The target is the lysozyme inhibitor LprI-like N-terminal domain-containing protein from Acetobacter.

Target sequence: MVTKAFALTLVATLLTLPAYAYAQHMNDPNTPCRGVGPESKFTHCLYNAAQNADTHLQQTFQNIQGKIHGSDLENFQKMEKMWVLYKNSFCDAEYALYDGGSGGPSAHFACLEALTRHHEDELKTAYGRYLD

Starting nanobody, numbered sequentially along the chain: EVQLLESGGGEVQPGGSLRLSCAASGFTFSTSEMSWYRQAPGKQREWVSTIIYDGSTEYAESVKGRFTISRDNAKNTLYLQMSSLRAEDTAVYYCAKLKLFGSVNNEEDFDYWGQGTLVTVKP

Co-folded model of the target and the binder:
């Protein structure tokens, strides 16, 4: 009975989840508030998390803004204006997928938190030399 | 795109009541922080009241107990019920959508304002 080693390949081909298994920001493993109790507490946790992300982003934005000048400052401010419009439109669009269902508010706040957190990471990447 | 349209202003006697409405469109109303502001002639715009997504409310001290902010998410409409009106409440009243989590005083964060509705409380 010489074929026992070949059964290993069947286990190794077990499923990677499709990218859309993490559809909606509130289902992303990196979303805050995972495991928070009743839906109302989960939604409120995400509301606070989005508020905290915005506060942290505003601090990073102001720190960079205070250290750049001239056309670099104009480009930076223009970029931020465009990003705010993008964030609001994107998260409104994601919210609309719920058609007014009870999951909508959580989805909206999770979207706002995620995009805000990602944007701060992008600012730190592009402008990190001004952040000390 | 974002549109805010106030209505319900008018003239009223001292002690009277008015209900202001603000029709909203072009954004997710039910999760937005919505506010009323007012501007009396010759004065700076001042905050009146705010309501957040879960219905929690805050009021300026000058209006506590007299004004009630509310929202109807099915109609995308914000309300301000004003009672026990006084001469000092005479102002143009504005509906505002502030950016989701910015300062209420931060004008650079794509805050949106209606055109305003005039409330006149007769002397």
């Amino acid at each position: 009975m010489v074929t026992k080693a070949f059964a290993l390949t069947l286990v190794a081909t077990l499923l990677t989840l499709p990218a859309y298994a993490y559809a909606q920001h509130m289902n992303d493993p990196n979303t805050p508030c995972r495991g928070v109790g009743p839906e109302s507490k989960f939604t409120h946790c995400l509301y606070n998390a989005a508020q905290n992300a915005d506060t942290h982003l505003q601090q990073t934005f102001q720190n960079i803004q205070g250290k750049i000048h001239g056309s670099d400052l104009e480009n930076f401010q223009k970029m931020e204006k465009m990003w705010v419009l993008y964030k609001n439109s994107f998260c409104d669009a994601e919210y609309a997928l719920y058609d007014g269902g009870s999951g909508g508010p959580s989805a909206h706040f999770a979207c706002l938190e995620a995009l805000t957190r990602h944007h701060e990471d992008e600012l730190k990447t592009a402008y990190g030399r001004y952040l000390d | 795109e974002v549109q805010l349209l106030e209505s319900g202003g008018g003239e009223v006697q001292p002690g009277g009541s008015l209900r202001l409405s603000c029709a909203a469109s072009g954004f997710t109303f039910s999760t937005s922080e919505m506010s009323w502001y007012r501007q009396a002639p010759g004065k700076q715009r001042e905050w009146v009241s705010t309501i957040i997504y879960d219905g929690s409310t805050e009021y300026a001290e000058s209006v506590k107990g007299r004004f009630t902010i509310s929202r109807d998410n099915a109609k995308n409409t914000l309300y301000l019920q004003m009672s026990s009106l006084r001469a000092e409440d005479t102002a143009v009243y504005y509906c505002a959508k502030l950016k989701l989590f910015g300062s209420v005083n931060n004008e650079e964060d794509f805050d949106y304002w209606g055109q305003g509705t005039l409330v006149t409380v007769k002397p």

All structures and outcomes here are computed from models of the binding interface, not measured.

## Candidate 1: S30->R

S30->R, in the binder's CDR1, ranks better than the start and becomes the incumbent. Serine only hydrogen bonds to target Y95. Arginine keeps that bond, lies against target Y95 and P105, and hydrogen bonds to the backbone of target G100 and G101. Its length probably helps by covering surface that serine cannot reach.

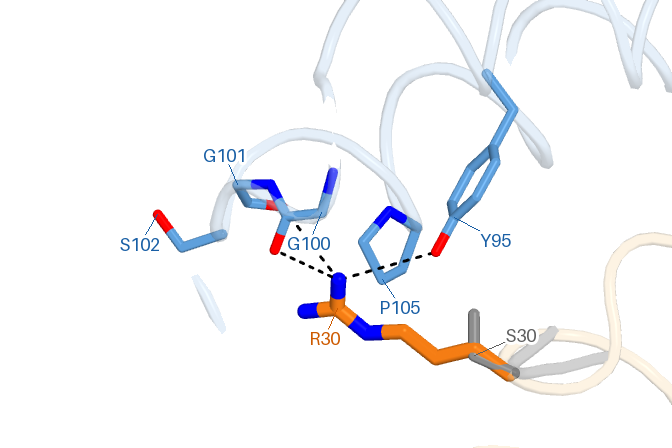
S30->R near target Y95, G100, G101 and P105, with the old side chain gray, the new one orange and target residues blue. Only one of the repeated predictions is pictured each time, with dashes for its possible hydrogen bonds; some don't hold up in repeat predictions, and the text doesn't count them.

## Candidate 2: E33->N

E33->N, also in CDR1, ranks better and is carried forward. Glutamate only grazes target Y47 and Q51, whereas the shorter, neutral asparagine hydrogen bonds to Y47 and rests against it. The pose shifts too: binder L100 gains contact with target A50 and Q51, including a backbone hydrogen bond to Q51, while binder R30, I52 and F101 lose contacts. The benefit may come from this reseating as well as from the asparagine's bond.

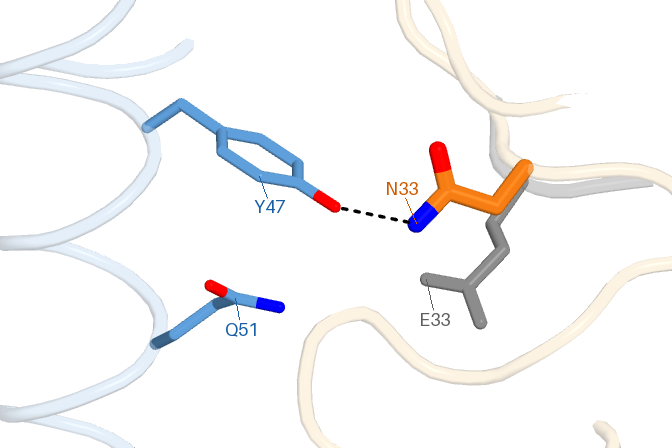
E33->N beside target Y47 and Q51.

## Candidate 3: F101->V

With F101->V in CDR3, the design ranks better and takes over as the incumbent. Phenylalanine lies against target D54 and Q58, while valine sits against Q51 and D54. A compact, branched side chain seems to fit this stretch of helix more comfortably than a large ring.

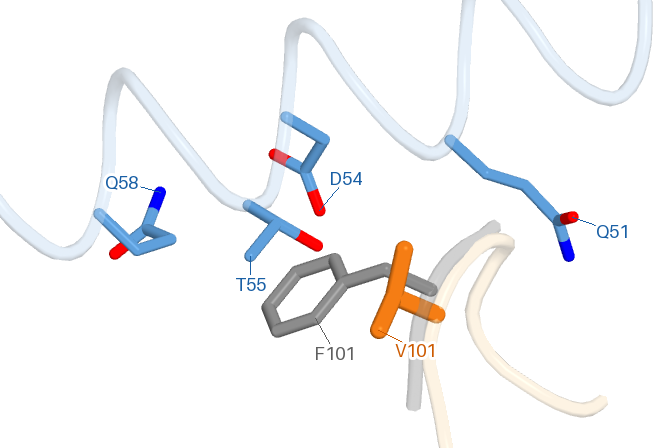
F101->V with target Q51, D54, T55 and Q58.

## Candidate 4: Y53->S

Y53->S, in CDR2, ranks far worse than the incumbent. Tyrosine nestles among target T43, H44, Y47 and F109 and hydrogen bonds to both the side chain and backbone of H44. The serine variant cannot be placed reliably on the target. Serine keeps a hydroxyl, but presumably lacks the reach and surface to replace the ring.

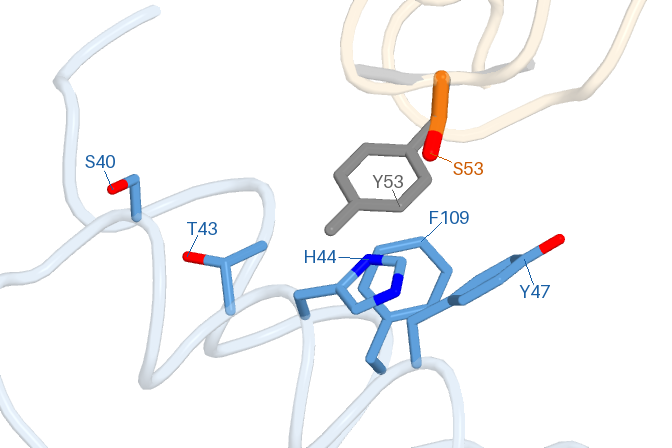
Y53->S laid onto the incumbent's pose, with target T43, H44, Y47 and F109.

## Candidate 5: N105->E

The CDR3 edit N105->E ranks worse and is dropped. Neither residue touches the target consistently. Binder R30 even regains hydrogen bonds to target Y95, G100 and G101 that are absent in the incumbent, so the contacts do not explain the decline.

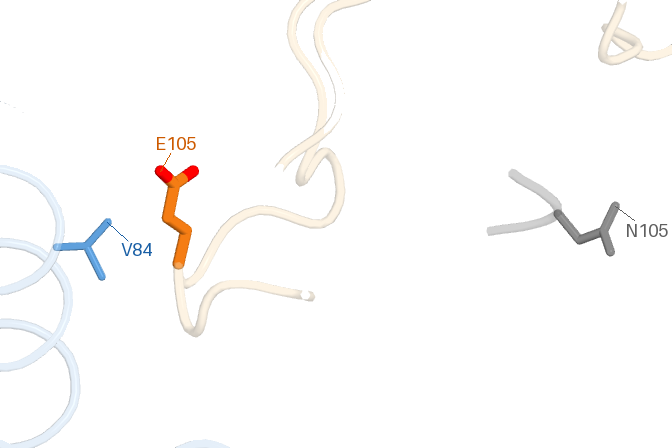
N105->E near target V84, with the old binder laid onto the new pose.

## Candidate 6: Y53->L

Y53->L leaves the design ranking far worse, so tyrosine stays. No dependable pose emerges for this variant. Leucine is hydrophobic, but it has neither a flat ring to set against target Y47 and F109 nor a hydroxyl for target H44. Greasy bulk alone appears insufficient here.

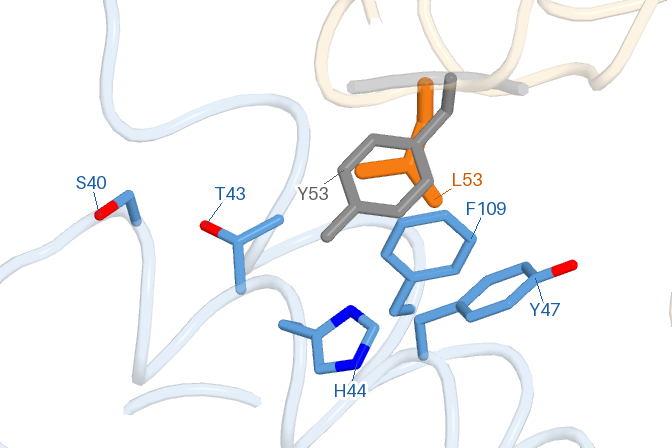
Y53->L among target T43, H44, Y47 and F109.

## Candidate 7: L100->N

L100->N, in CDR3, ranks worse than the incumbent. Leucine covers target Y47, A50 and Q51, and its backbone hydrogen bonds to Q51. In a shifted pose, asparagine instead bonds to target N88 and touches L112. Binder V101 picks up target A50, but binder Y53 loses its bond to the target H44 backbone. The new contacts apparently do not repay what is lost.

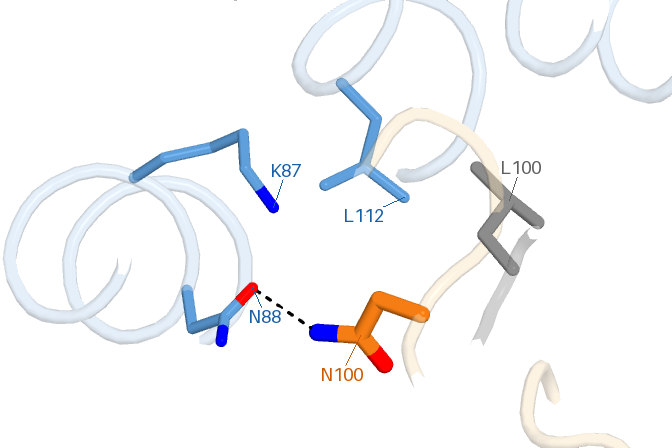
L100->N near target K87, N88 and L112, with the old binder laid onto the new pose.

## Candidate 8: F110->Y

F110->Y, in CDR3, ranks better and joins the incumbent. Neither ring makes lasting contact with the target, and the only change elsewhere is that binder Y53 stops packing against target H44. The added hydroxyl might affect how the loop sits, but the contacts offer no explanation.

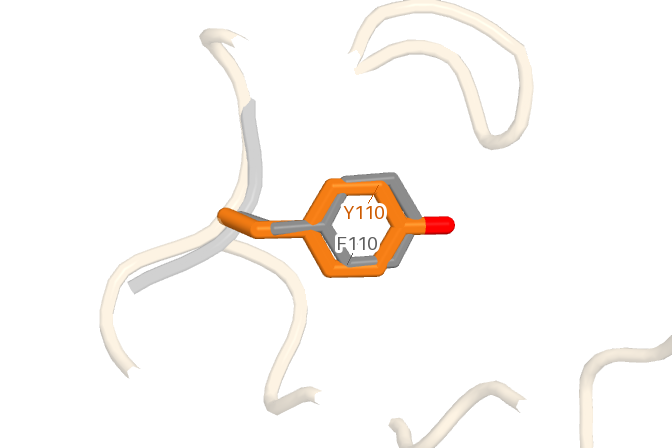
F110->Y, with no target residue close enough to draw.

## Candidate 9: V101->F

Restoring phenylalanine with V101->F ranks worse, and valine is retained. The ring trades valine's contact with target Q51 for Q58 while keeping D54, and binder Y53 again leans on target H44. This mirrors candidate 3, so the preference for valine holds with either ring at binder position 110.

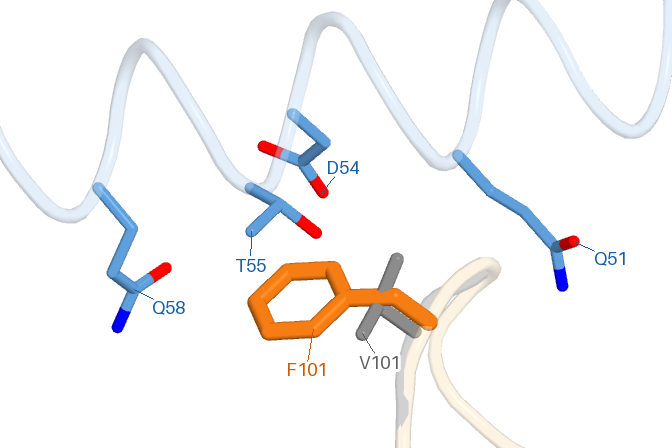
V101->F with target Q51, D54, T55 and Q58.

## Candidate 10: N106->T

N106->T, in CDR3, ranks far worse and is not kept. Neither side chain engages the target steadily. Elsewhere, binder V101 loses target Q51 and binder Y53 gains packing against target H44, modest changes for so large a fall. Threonine's branching may disturb the loop's shape, though that is only an inference.

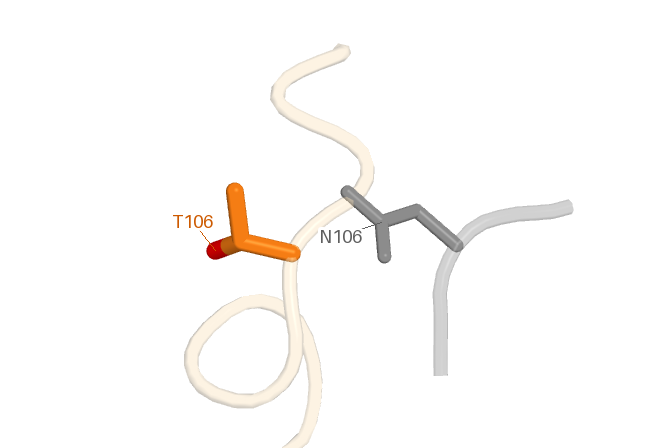
N106->T, with the old binder laid onto the new pose and no target residue near enough to draw.

## Candidate 11: L100->T

The design with L100->T ranks worse, leaving the incumbent in place. Threonine preserves the backbone hydrogen bond to target Q51 and touches Q51 and D54, but gives up leucine's contact with target Y47 and A50. That suggests the nonpolar packing matters in addition to the backbone bond.

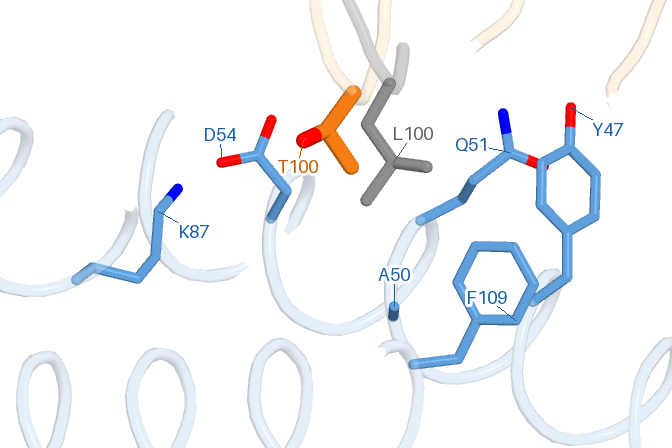
L100->T with target Y47, A50, Q51 and D54.

## Candidate 12: T31->E

T31->E, in CDR1, ranks far worse than the incumbent. Threonine tucks against target P105, H108 and F109 and hydrogen bonds to H108. With glutamate, the binder's placement becomes uncertain. A longer, charged side chain is probably hard to accommodate among these rings, where it would lose access to water.

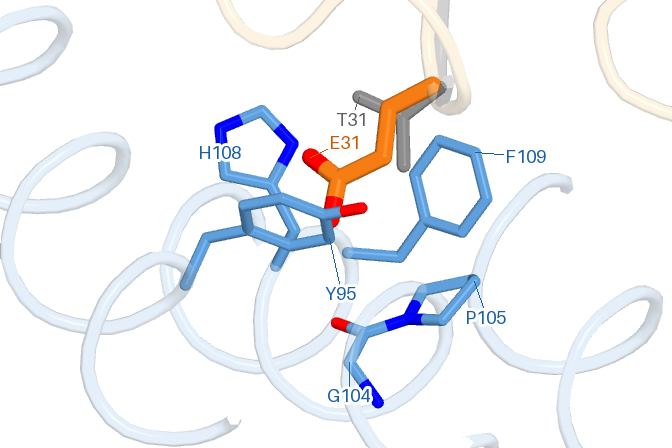
T31->E laid onto the incumbent's pose, with target Y95, P105, H108 and F109.

## Candidate 13: Y53->M

With Y53->M, the design ranks far worse and is set aside. Methionine still reaches target Y47 and F109, but loses tyrosine's contact with T43 and its hydrogen bonds to H44. Touching the target's aromatic residues seems to be only part of this position's job.

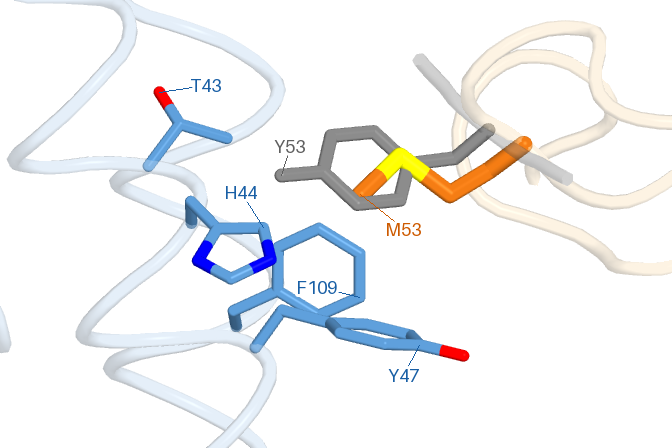
Y53->M among target T43, H44, Y47 and F109.

## Candidate 14: Y53->P

Y53->P ranks far worse, and the incumbent stands. Proline touches target Y47 and F109 but misses T43 and cannot reproduce the bonds to H44. It may also constrain the CDR2 backbone. Binder R30 gains hydrogen bonds to the backbone of target G100 and G101, which evidently do not compensate.

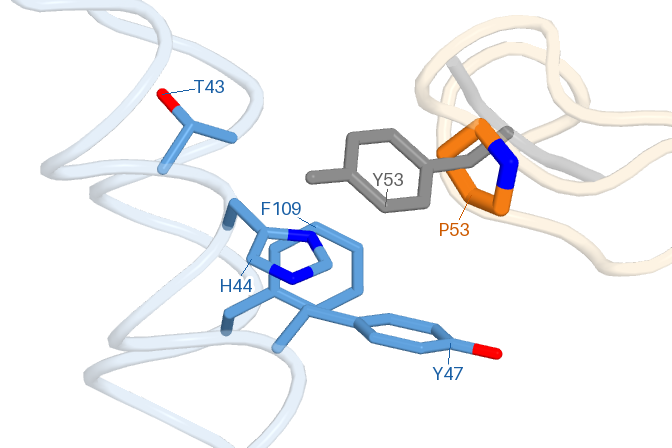
Y53->P with target T43, H44, Y47 and F109.

## Candidate 15: L100->H

L100->H ranks worse, so leucine remains. Histidine rests against target D54 and hydrogen bonds to it, leaving behind leucine's contacts with target Y47, A50 and Q51. Binder Y53 also regains packing against target H44. As with asparagine and threonine, a more polar residue finds other partners, and losing Y47 and A50 is the likely cost.

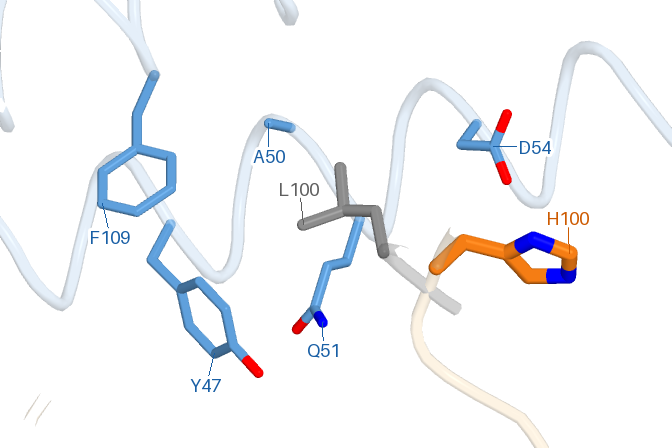
L100->H beside target Y47, A50, Q51 and D54.

## Candidate 16: Y53->R

Y53->R ranks far worse and is discarded. The binder adopts a different pose, in which arginine holds no consistent contact in place of tyrosine's with target T43, H44, Y47 and F109. Although arginine is long and can donate hydrogen bonds, its charge and flexibility probably suit this largely aromatic patch poorly.

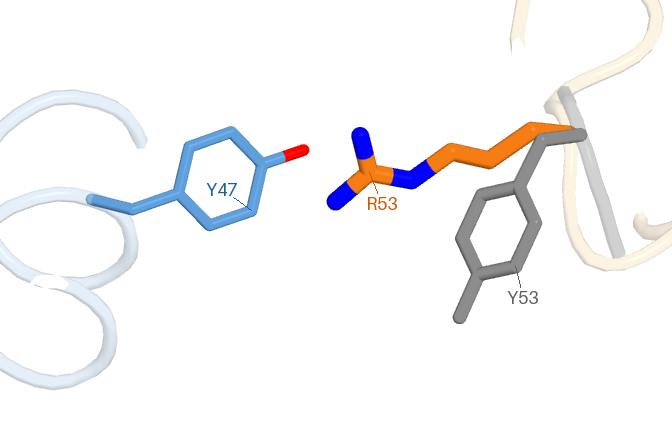
Y53->R near target Y47, with the old binder laid onto the new pose.

## The resulting design

The best design is candidate 8, carrying S30->R/E33->N/F101->V/F110->Y. It ranks far better than the start, and its interface is predicted with confidence.

Final sequence: EVQLLESGGGEVQPGGSLRLSCAASGFTFRTSNMSWYRQAPGKQREWVSTIIYDGSTEYAESVKGRFTISRDNAKNTLYLQMSSLRAEDTAVYYCAKLKLVGSVNNEEDYDYWGQGTLVTVKP

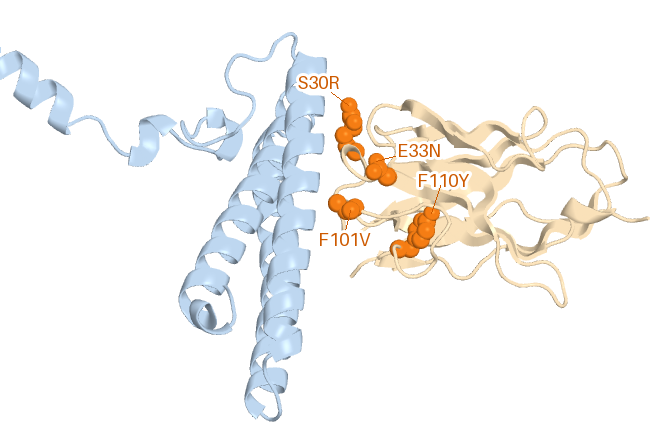
The whole final complex, with the target pale blue, the binder pale orange and side chains that differ from the start as orange spheres.

## What this target wants

The predictions favor tyrosine at binder position 53, combining packing against target T43, Y47 and F109 with hydrogen bonds to H44. In CDR1, they favor a small threonine at 31 against target P105, H108 and F109, a long arginine at 30 across target Y95 and P105, and a neutral asparagine at 33 bonding to target Y47. Binder T28 bonds to target D92 and touches Y95 and H108, though no alternative is tested.

In CDR3, the predictions favor aliphatic side chains along the target helix: leucine at 100 against Y47, A50 and Q51, and valine at 101 against Q51 and D54. They also prefer binder N105, N106 and Y110, even though these make no steady target contact.

The edits to avoid most are replacing binder Y53, putting glutamate at 31 and putting threonine at 106. Polar residues at 100, phenylalanine at 101 and glutamate at 105 carry smaller but clear predicted costs.